The target is a DNA-binding transcriptional regulator of the ArsR family, from Pseudomonadota.

Target sequence: MDTKQTLAALAALAQESRLAVFRLLVQAGPTGLAASKIGEQLAIAPSSLSFHLKELSHAGLIVSRQEGRFVIYSADTGTMHGLIGFLTENCCGGGTC

Starting antibody Fv, numbered sequentially along each chain: VH: EVQLVQSGAEVKKPGSSVKVSCKASGGTFSLSVITWVRQAPGQGLEWMGGILIILHFTHYAQKFQGRVTITADESTSTAYMELSSLRSEDTAVYYCARFDITVPGEISWGQGTLVTVSS VL: NFMLTQPHSVSESPGKTVTISCTRSSGSFGYNSAAWYQQRPGSAPTTVIYRNSNRASGVPDRFSGSIDSSSNSASLTISGLKTEDEADYYCQSGDFSQHAMVFGGGTKLTVL

Here is the predicted structure of the unmutated complex.
């Protein structure tokens, strides 16, 4: 990830609800979650959640796919691993964690 | 200074599960990578997996994929490792180790937790 | 997918110098750095060297780490050996793309 992409991702995550949404999607893995499940688990109102998902998507942190009538969100694998690499590049003794 | 205190020794039967805790004090817990390493009697160190706390990102060694779950509770500054479907070869001392993502070379190890799996 | 190979044991007299080798089977120490851990009997490991050659806090300067790119190996060198240096030593490296740690088999250092 270049510096501009990294800054955009960090800025999007510098908000409590967006960080919580992203963390939940990281743990859900490639399966992802529908917006209704995200809102249910985090107790976030649908309009607020819609805004957060838009901000996370614009920053490249999440992607979506259609499954029937549901839109399923998941963490973008490339951006997630790039961000992990950035955060851990100076730790971990002799390799990545 | 950062200290890691692990839960006490456990004796388990084959087929059961064990959950070891690792409580961190000092530093900023959310800026940690907590990793788990085990050591069977007379053997070397074996990496099991870890968690990058700030993102809740977990990564597991292929050998343990499907049997190990690593979690963290930021409200108590505690990480957990749960190993299921225990076998006698899982008898080992289990260590947690903490890396601070902001300070190179700042690595703390827990005291170890002996898990004995016997029939 | 790679292995780190260490000698099973080494020994040397107090005051002398010992070198413990660690050979990486694939990938490169140039891209993936080496670390070294000391473990005394009955104790948790402690960090000696990180990122190839940096000493951890509190580690005497008689401990040094190095890389030899031509043989794809890392080395831990301990000069001025003391009886307190008697321990097991593990090299460790990783694969950045796989976010994984790998340990060598360990080397038992005896100070005679």

All structures and binding effects here are computed, not measured.

## Trial 1: heavy-chain L52F

Heavy-chain L52, in CDR-H2, rests against the target's helical residues I84 and T88. The predicted effect of L52F on binding is strongly unfavorable. The variant has no reliable bound structure, so its contacts are unknown. A phenyl ring is also hydrophobic, but is probably too bulky and rigid for the space leucine fills.

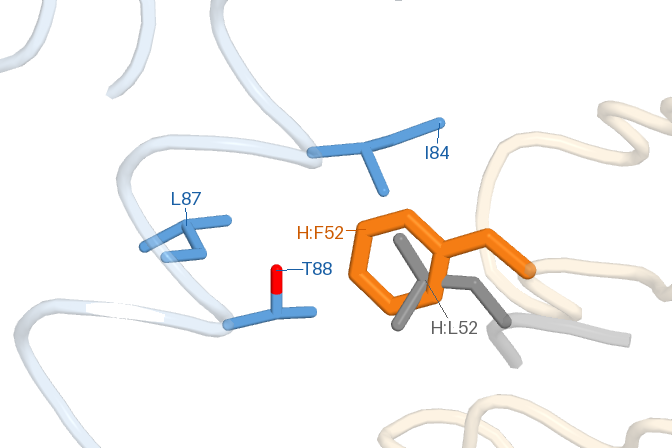
Heavy-chain L52F, with the old side chain in gray, the new one in orange, and target I84, L87 and T88 in blue. These views use one predicted model apiece and draw its polar contacts as dashes; the discussion ignores those that don't recur across predictions.

## Trial 2: heavy-chain L55T

Heavy-chain L55, also in CDR-H2, meets a hydrophobic patch formed by target F22, L83 and L87. With L55T on the binder, predicted affinity drops sharply relative to the baseline, still the starting design. No dependable binding geometry emerges. Threonine is shorter and partly polar, and likely covers this patch poorly.

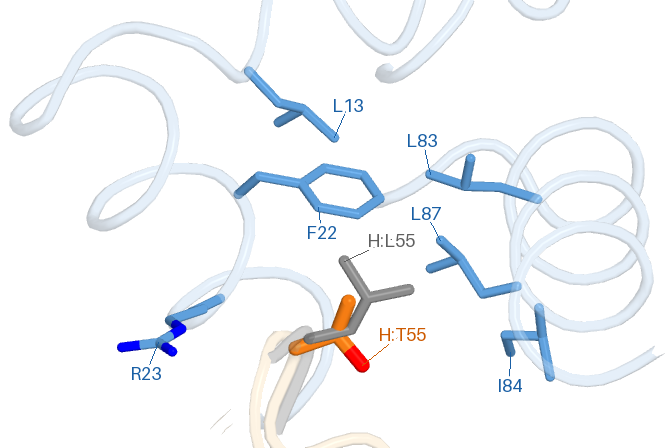
Heavy-chain L55T overlaid on the baseline pose, with target L13, F22, R23, L83, I84 and L87.

## Trial 3: heavy-chain G105P

Heavy-chain G105 lies in CDR-H3 and makes no consistent contact with the target. Against the baseline, the G105P variant is predicted to bind much more weakly. Its placement on the target is uncertain. Proline restricts the backbone far more than glycine does, so it may distort the loop that presents neighboring contact residues.

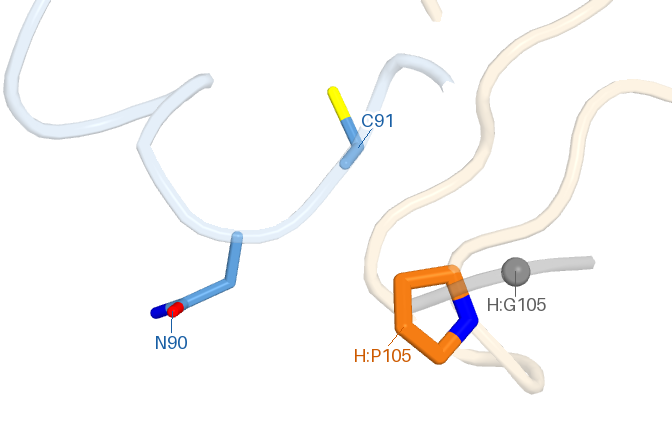
Heavy-chain G105P overlaid on the baseline pose, with target N90 and C91.

## Trial 4: heavy-chain P104S

Heavy-chain P104, in CDR-H3, leans on target N90. Should the binder carry P104S, its affinity is expected to fall. The modelled complex is too uncertain to assign new contacts. Serine may give up both the ring's contact surface and the stiffness that proline lends the loop.

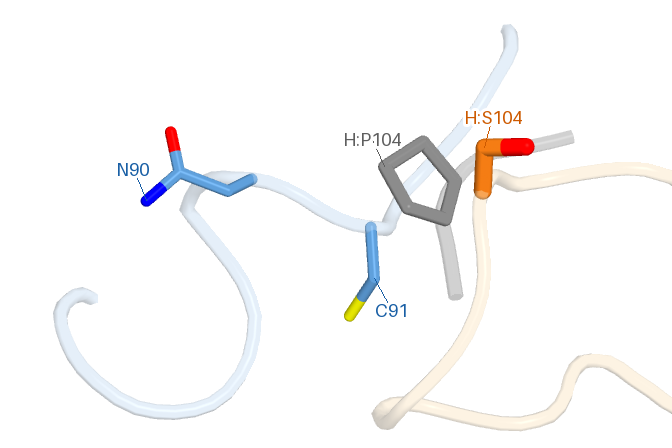
Heavy-chain P104S with target N90 and C91.

## Trial 5: heavy-chain H56E

Heavy-chain H56, in CDR-H2, lies against target R23 and Q27. As a result of H56E, predicted affinity decreases steeply, and no bound arrangement can be trusted. Although glutamate could in principle pair with target R23, that arginine already has a salt bridge to heavy-chain E74. A second acid may pay the cost of shedding water with little return.

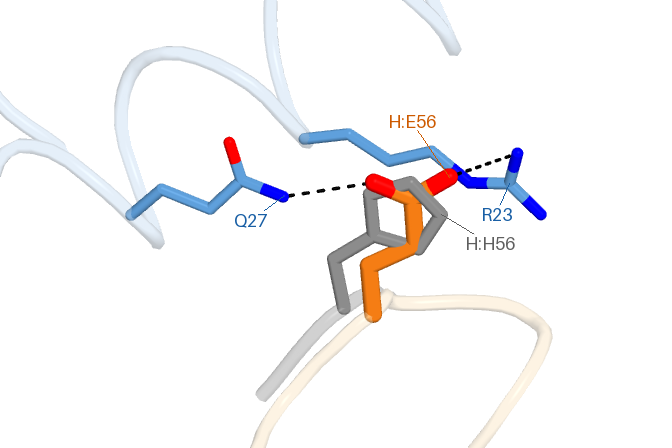
Heavy-chain H56E with target R23 and Q27.

## Trial 6: heavy-chain D100S

Heavy-chain D100, in CDR-H3, only grazes target C91. The binder carrying D100S is predicted to outperform the baseline, and becomes the new baseline. Serine makes the same marginal contact, so contacts do not explain the gain. A small, neutral, polar residue may suit the loop better than a charged one.

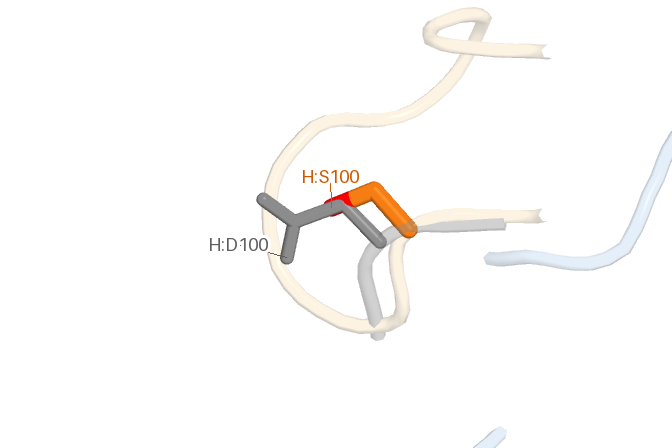
Heavy-chain D100S, with no target residue near enough to be drawn.

## Trial 7: light-chain M101R

Light-chain M101, in CDR-L3, touches T96 in the target's C-terminal tail. M101R has a favorable predicted effect on binding and is carried forward.

The binder shifts on the target, and arginine lies against target C97 and hydrogen bonds to its backbone. Heavy-chain T35 also gains a hydrogen bond to that backbone, while heavy-chain L52 reaches target L87 and heavy-chain F57 reaches target T96. A polar side chain plausibly suits the tail's exposed backbone better than methionine does.

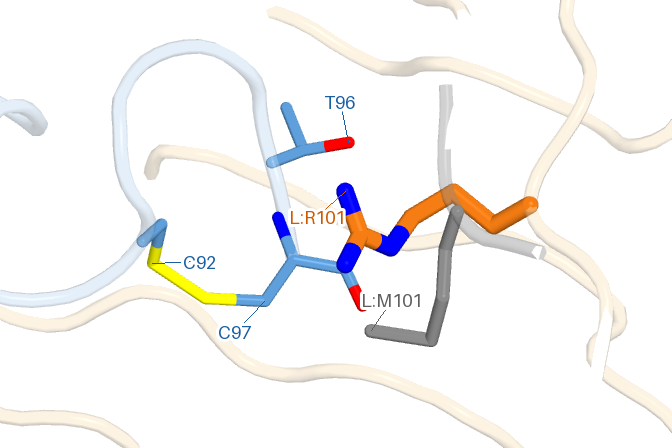
Light-chain M101R with target C92, T96 and C97.

## Trial 8: light-chain R101T

Light-chain R101 now contacts target C97 and bonds to its backbone. With R101T on the binder, predicted affinity roughly matches the baseline, which keeps arginine.

Threonine hydrogen bonds to the backbone of target G95 instead. Light-chain S33 and Q92 gain bonds to the backbone of target G93 and T96, respectively, while heavy-chain T35 loses its bond to target C97. The tail seems to accept alternative hydrogen-bond networks, with no need for a positive charge here.

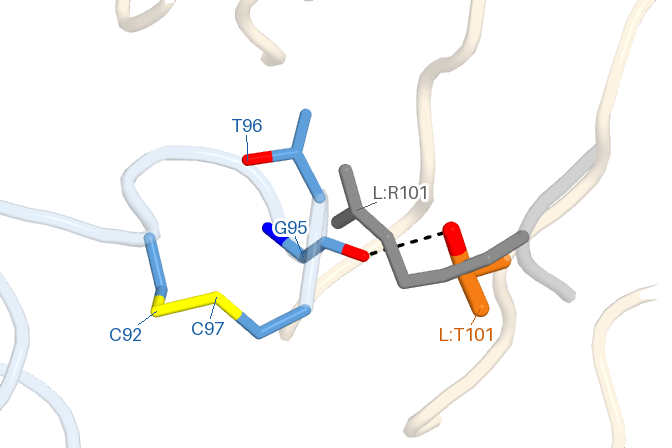
Light-chain R101T with target C92, G95, T96 and C97.

## Trial 9: light-chain Y31R

Light-chain Y31, in CDR-L1, has no persistent target contact. Compared with the baseline, the Y31R variant is predicted to bind more tightly, and the substitution is kept.

Arginine makes no lasting contact either. Elsewhere, light-chain H99 gains a hydrogen bond to target H81, and light-chain F96 and R101 pick up target G94 and T96, respectively. Losses include the bond from heavy-chain T35 to target C97. The benefit is presumably indirect, and these exchanges do not establish its cause.

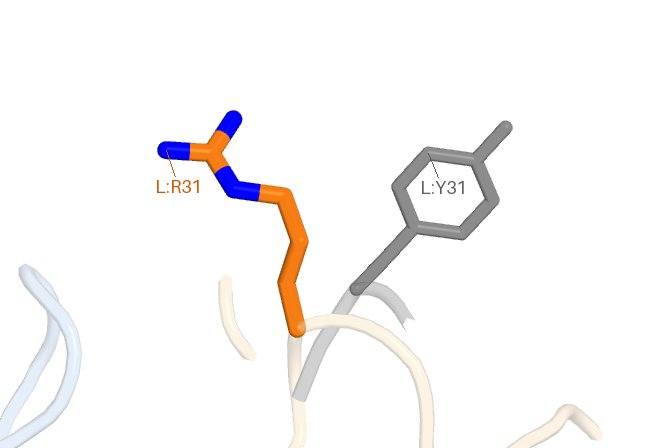
Light-chain Y31R, with no target residue close enough to show.

## Trial 10: heavy-chain I53A

Heavy-chain I53, in CDR-H2, only brushes target R23. If the binder carries I53A, its affinity is expected to fall, so isoleucine stays. Alanine keeps the same faint contact, leaving the loss unexplained at the interface. The larger side chain may help brace CDR-H2 within the antibody.

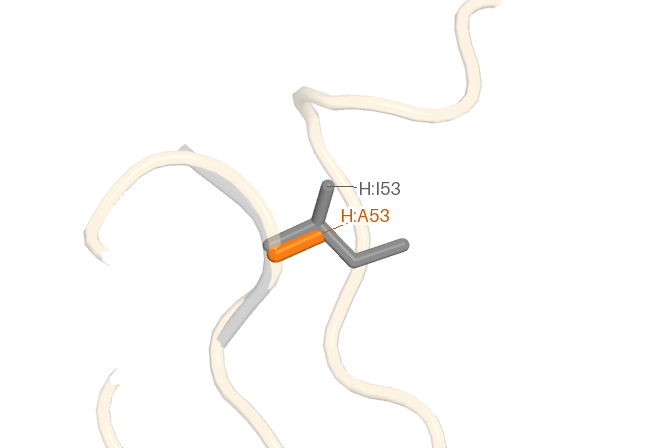
Heavy-chain I53A, with no target residue within drawing range.

## Trial 11: heavy-chain H56Q

In the current baseline, heavy-chain H56 touches target R23 and Q27, and its backbone hydrogen bonds to Q27. Following H56Q, predicted affinity holds about level, and histidine is retained. Glutamine preserves all these interactions. Because it is close to glutamate in size and shape, the H56E penalty probably comes from the negative charge rather than from losing the ring.

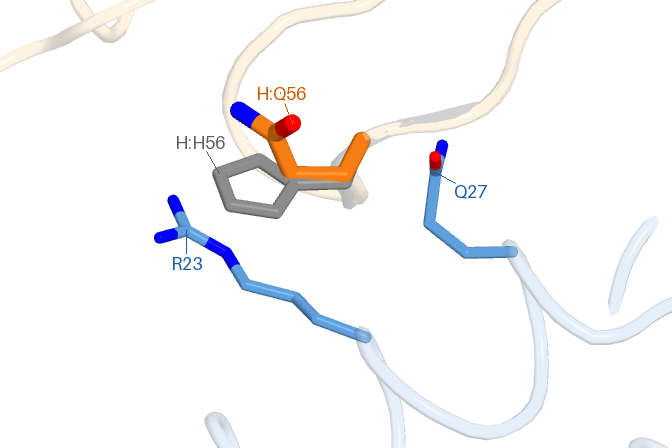
Heavy-chain H56Q with target R23 and Q27.

## Trial 12: heavy-chain I101Y

Heavy-chain I101, in CDR-H3, sits against target L87 and C91. The binder carrying I101Y falls far short of the baseline in predicted binding.

Tyrosine reaches the same residues, but heavy-chain V33, L52 and F57 lose contact with target C92, L87 and H81, respectively. The larger ring likely props the surfaces apart, keeping its own contacts at the expense of others.

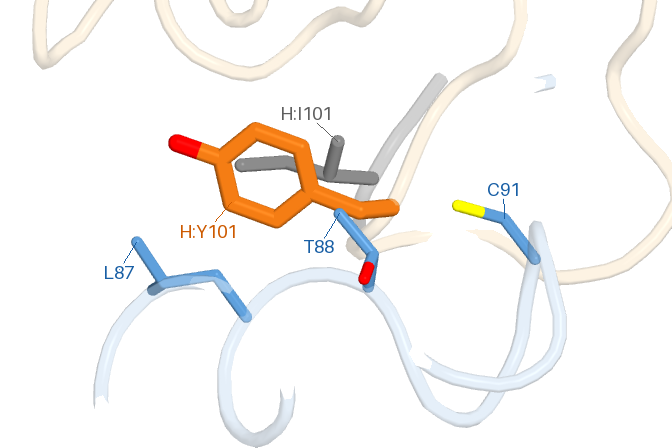
Heavy-chain I101Y with target L87, T88 and C91.

## Trial 13: heavy-chain L52S

Heavy-chain L52 now nestles among target I84, L87 and T88. The computed effect of L52S on binding is highly unfavorable. The variant cannot be placed on the target with any certainty. Serine probably leaves a gap against this largely hydrophobic surface. Taken with L52F, the result suggests a site that needs roughly leucine's size and shape.

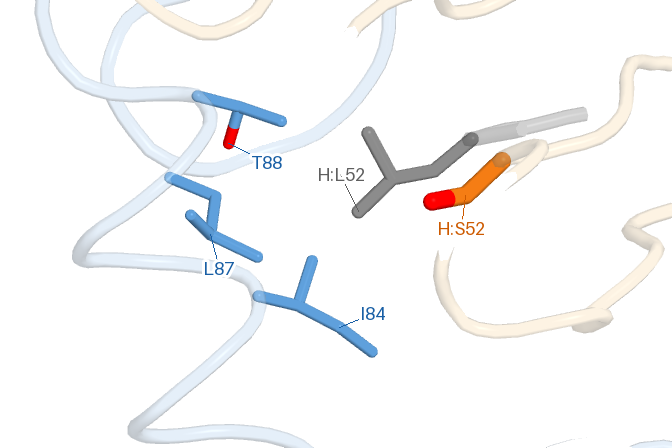
Heavy-chain L52S overlaid on the baseline pose, with target I84, L87 and T88.

## Trial 14: heavy-chain F57M

Heavy-chain F57, in CDR-H2, spans target V26, M80, H81 and I84. With F57M in place, predicted affinity is far below the baseline's. Methionine retains target M80 and I84 but loses V26 and H81. A flexible hydrophobic chain apparently cannot replace the broad ring that bridges these helical segments.

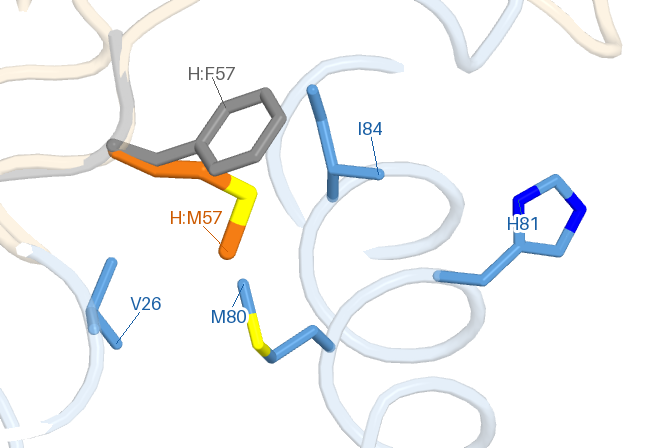
Heavy-chain F57M with target V26, M80, H81 and I84.

## Trial 15: heavy-chain S100V

Heavy-chain S100, carried since trial 6, makes only glancing contact with target C91. Set against the baseline, the S100V variant is predicted to bind far more weakly.

Valine has no stable target contact. Heavy-chain V33 trades target C92 for C97, and target H81 loses its contact with heavy-chain F57 and its hydrogen bond to light-chain H99. A branched, nonpolar residue may reshape CDR-H3 enough to disturb the wider interface.

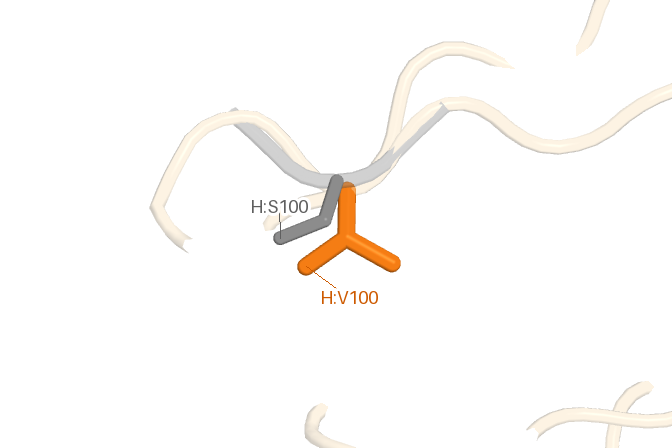
Heavy-chain S100V, with no target residue near enough to appear.

## Trial 16: light-chain Q92M

Light-chain Q92, in CDR-L3, lies just within reach of target C97. Should the binder carry Q92M, its affinity is expected to decline.

Methionine's contact is equally slight. Heavy-chain V33 and W47 gain interactions with the end of the tail, while light-chain R51, F96 and R101 lose target G93, G95 and T96, respectively. Glutamine's polar amide may help keep the tail settled against the light chain.

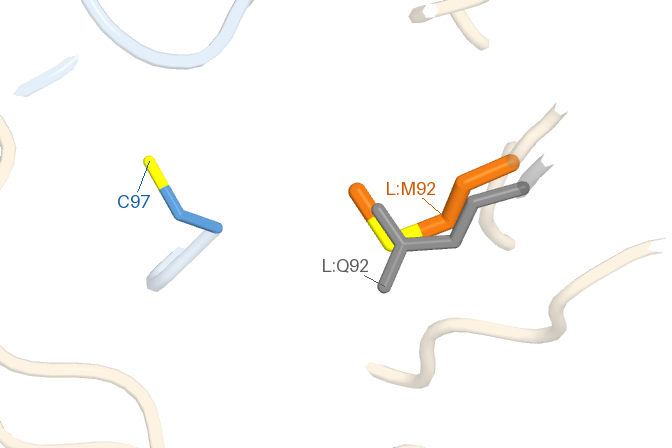
Light-chain Q92M with target C97.

## Trial 17: light-chain R101S

In the current baseline, light-chain R101 runs alongside target T96 and C97. After R101S, predicted affinity is about unchanged, and arginine stays.

Serine only skims those residues. Gains elsewhere, including heavy-chain V33 with target C97 and light-chain H99 with target I84, may offset lost contacts with target Q27 and H81. Since arginine, threonine and serine fare alike, polarity seems to matter more here than length or charge.

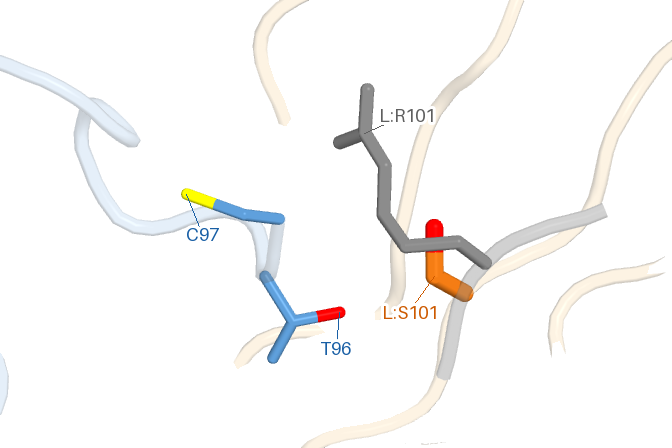
Light-chain R101S with target T96 and C97.

## The highest-ranked design

The best design in the series carries heavy-chain D100S and light-chain Y31R/M101R. It is predicted to bind far better than the starting design, and its interface is modelled with confidence.

Final sequence: VH: EVQLVQSGAEVKKPGSSVKVSCKASGGTFSLSVITWVRQAPGQGLEWMGGILIILHFTHYAQKFQGRVTITADESTSTAYMELSSLRSEDTAVYYCARFSITVPGEISWGQGTLVTVSS VL: NFMLTQPHSVSESPGKTVTISCTRSSGSFGRNSAAWYQQRPGSAPTTVIYRNSNRASGVPDRFSGSIDSSSNSASLTISGLKTEDEADYYCQSGDFSQHARVFGGGTKLTVL

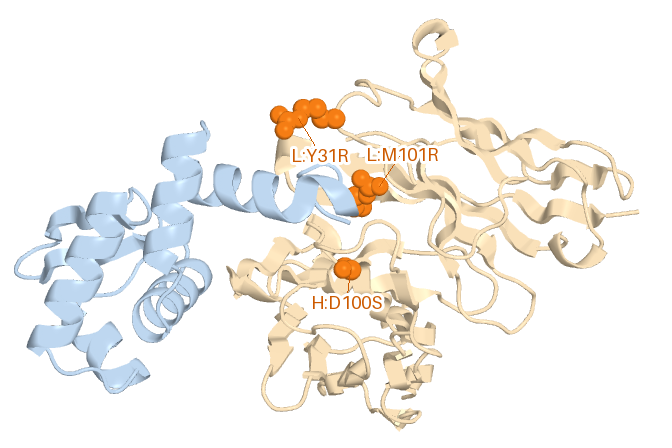
The whole final complex, with the target in pale blue, the binder in pale orange, and heavy-chain D100S and light-chain Y31R/M101R as orange spheres.

## What this target wants from a binder

The predictions favor closely fitted hydrophobic side chains against the target's helices. Heavy-chain L52, L55 and I101 supply medium-sized aliphatic groups around target L87, and heavy-chain F57 lays an aromatic ring across target V26, M80, H81 and I84. Beside target R23 and Q27, heavy-chain position 56 accepts histidine or glutamine. Heavy-chain E74 forms a salt bridge with target R23, though no trial tests its contribution.

Along the target's tail, the predictions favor polar residues: glutamine at light-chain 92, and arginine, threonine or serine at light-chain 101. Positions with little or no direct contact also count, with isoleucine preferred at heavy-chain 53, serine at heavy-chain 100 and arginine at light-chain 31. In CDR-H3, heavy-chain P104 and G105 outrank the replacements tried.

On the heavy chain, the predictions argue against aromatic rings at 52 or 101, small polar residues at 52 or 55, a negative charge at 56, loss of the ring at 57, and valine or aspartate at 100. On the light chain, they argue against methionine at 92 or 101.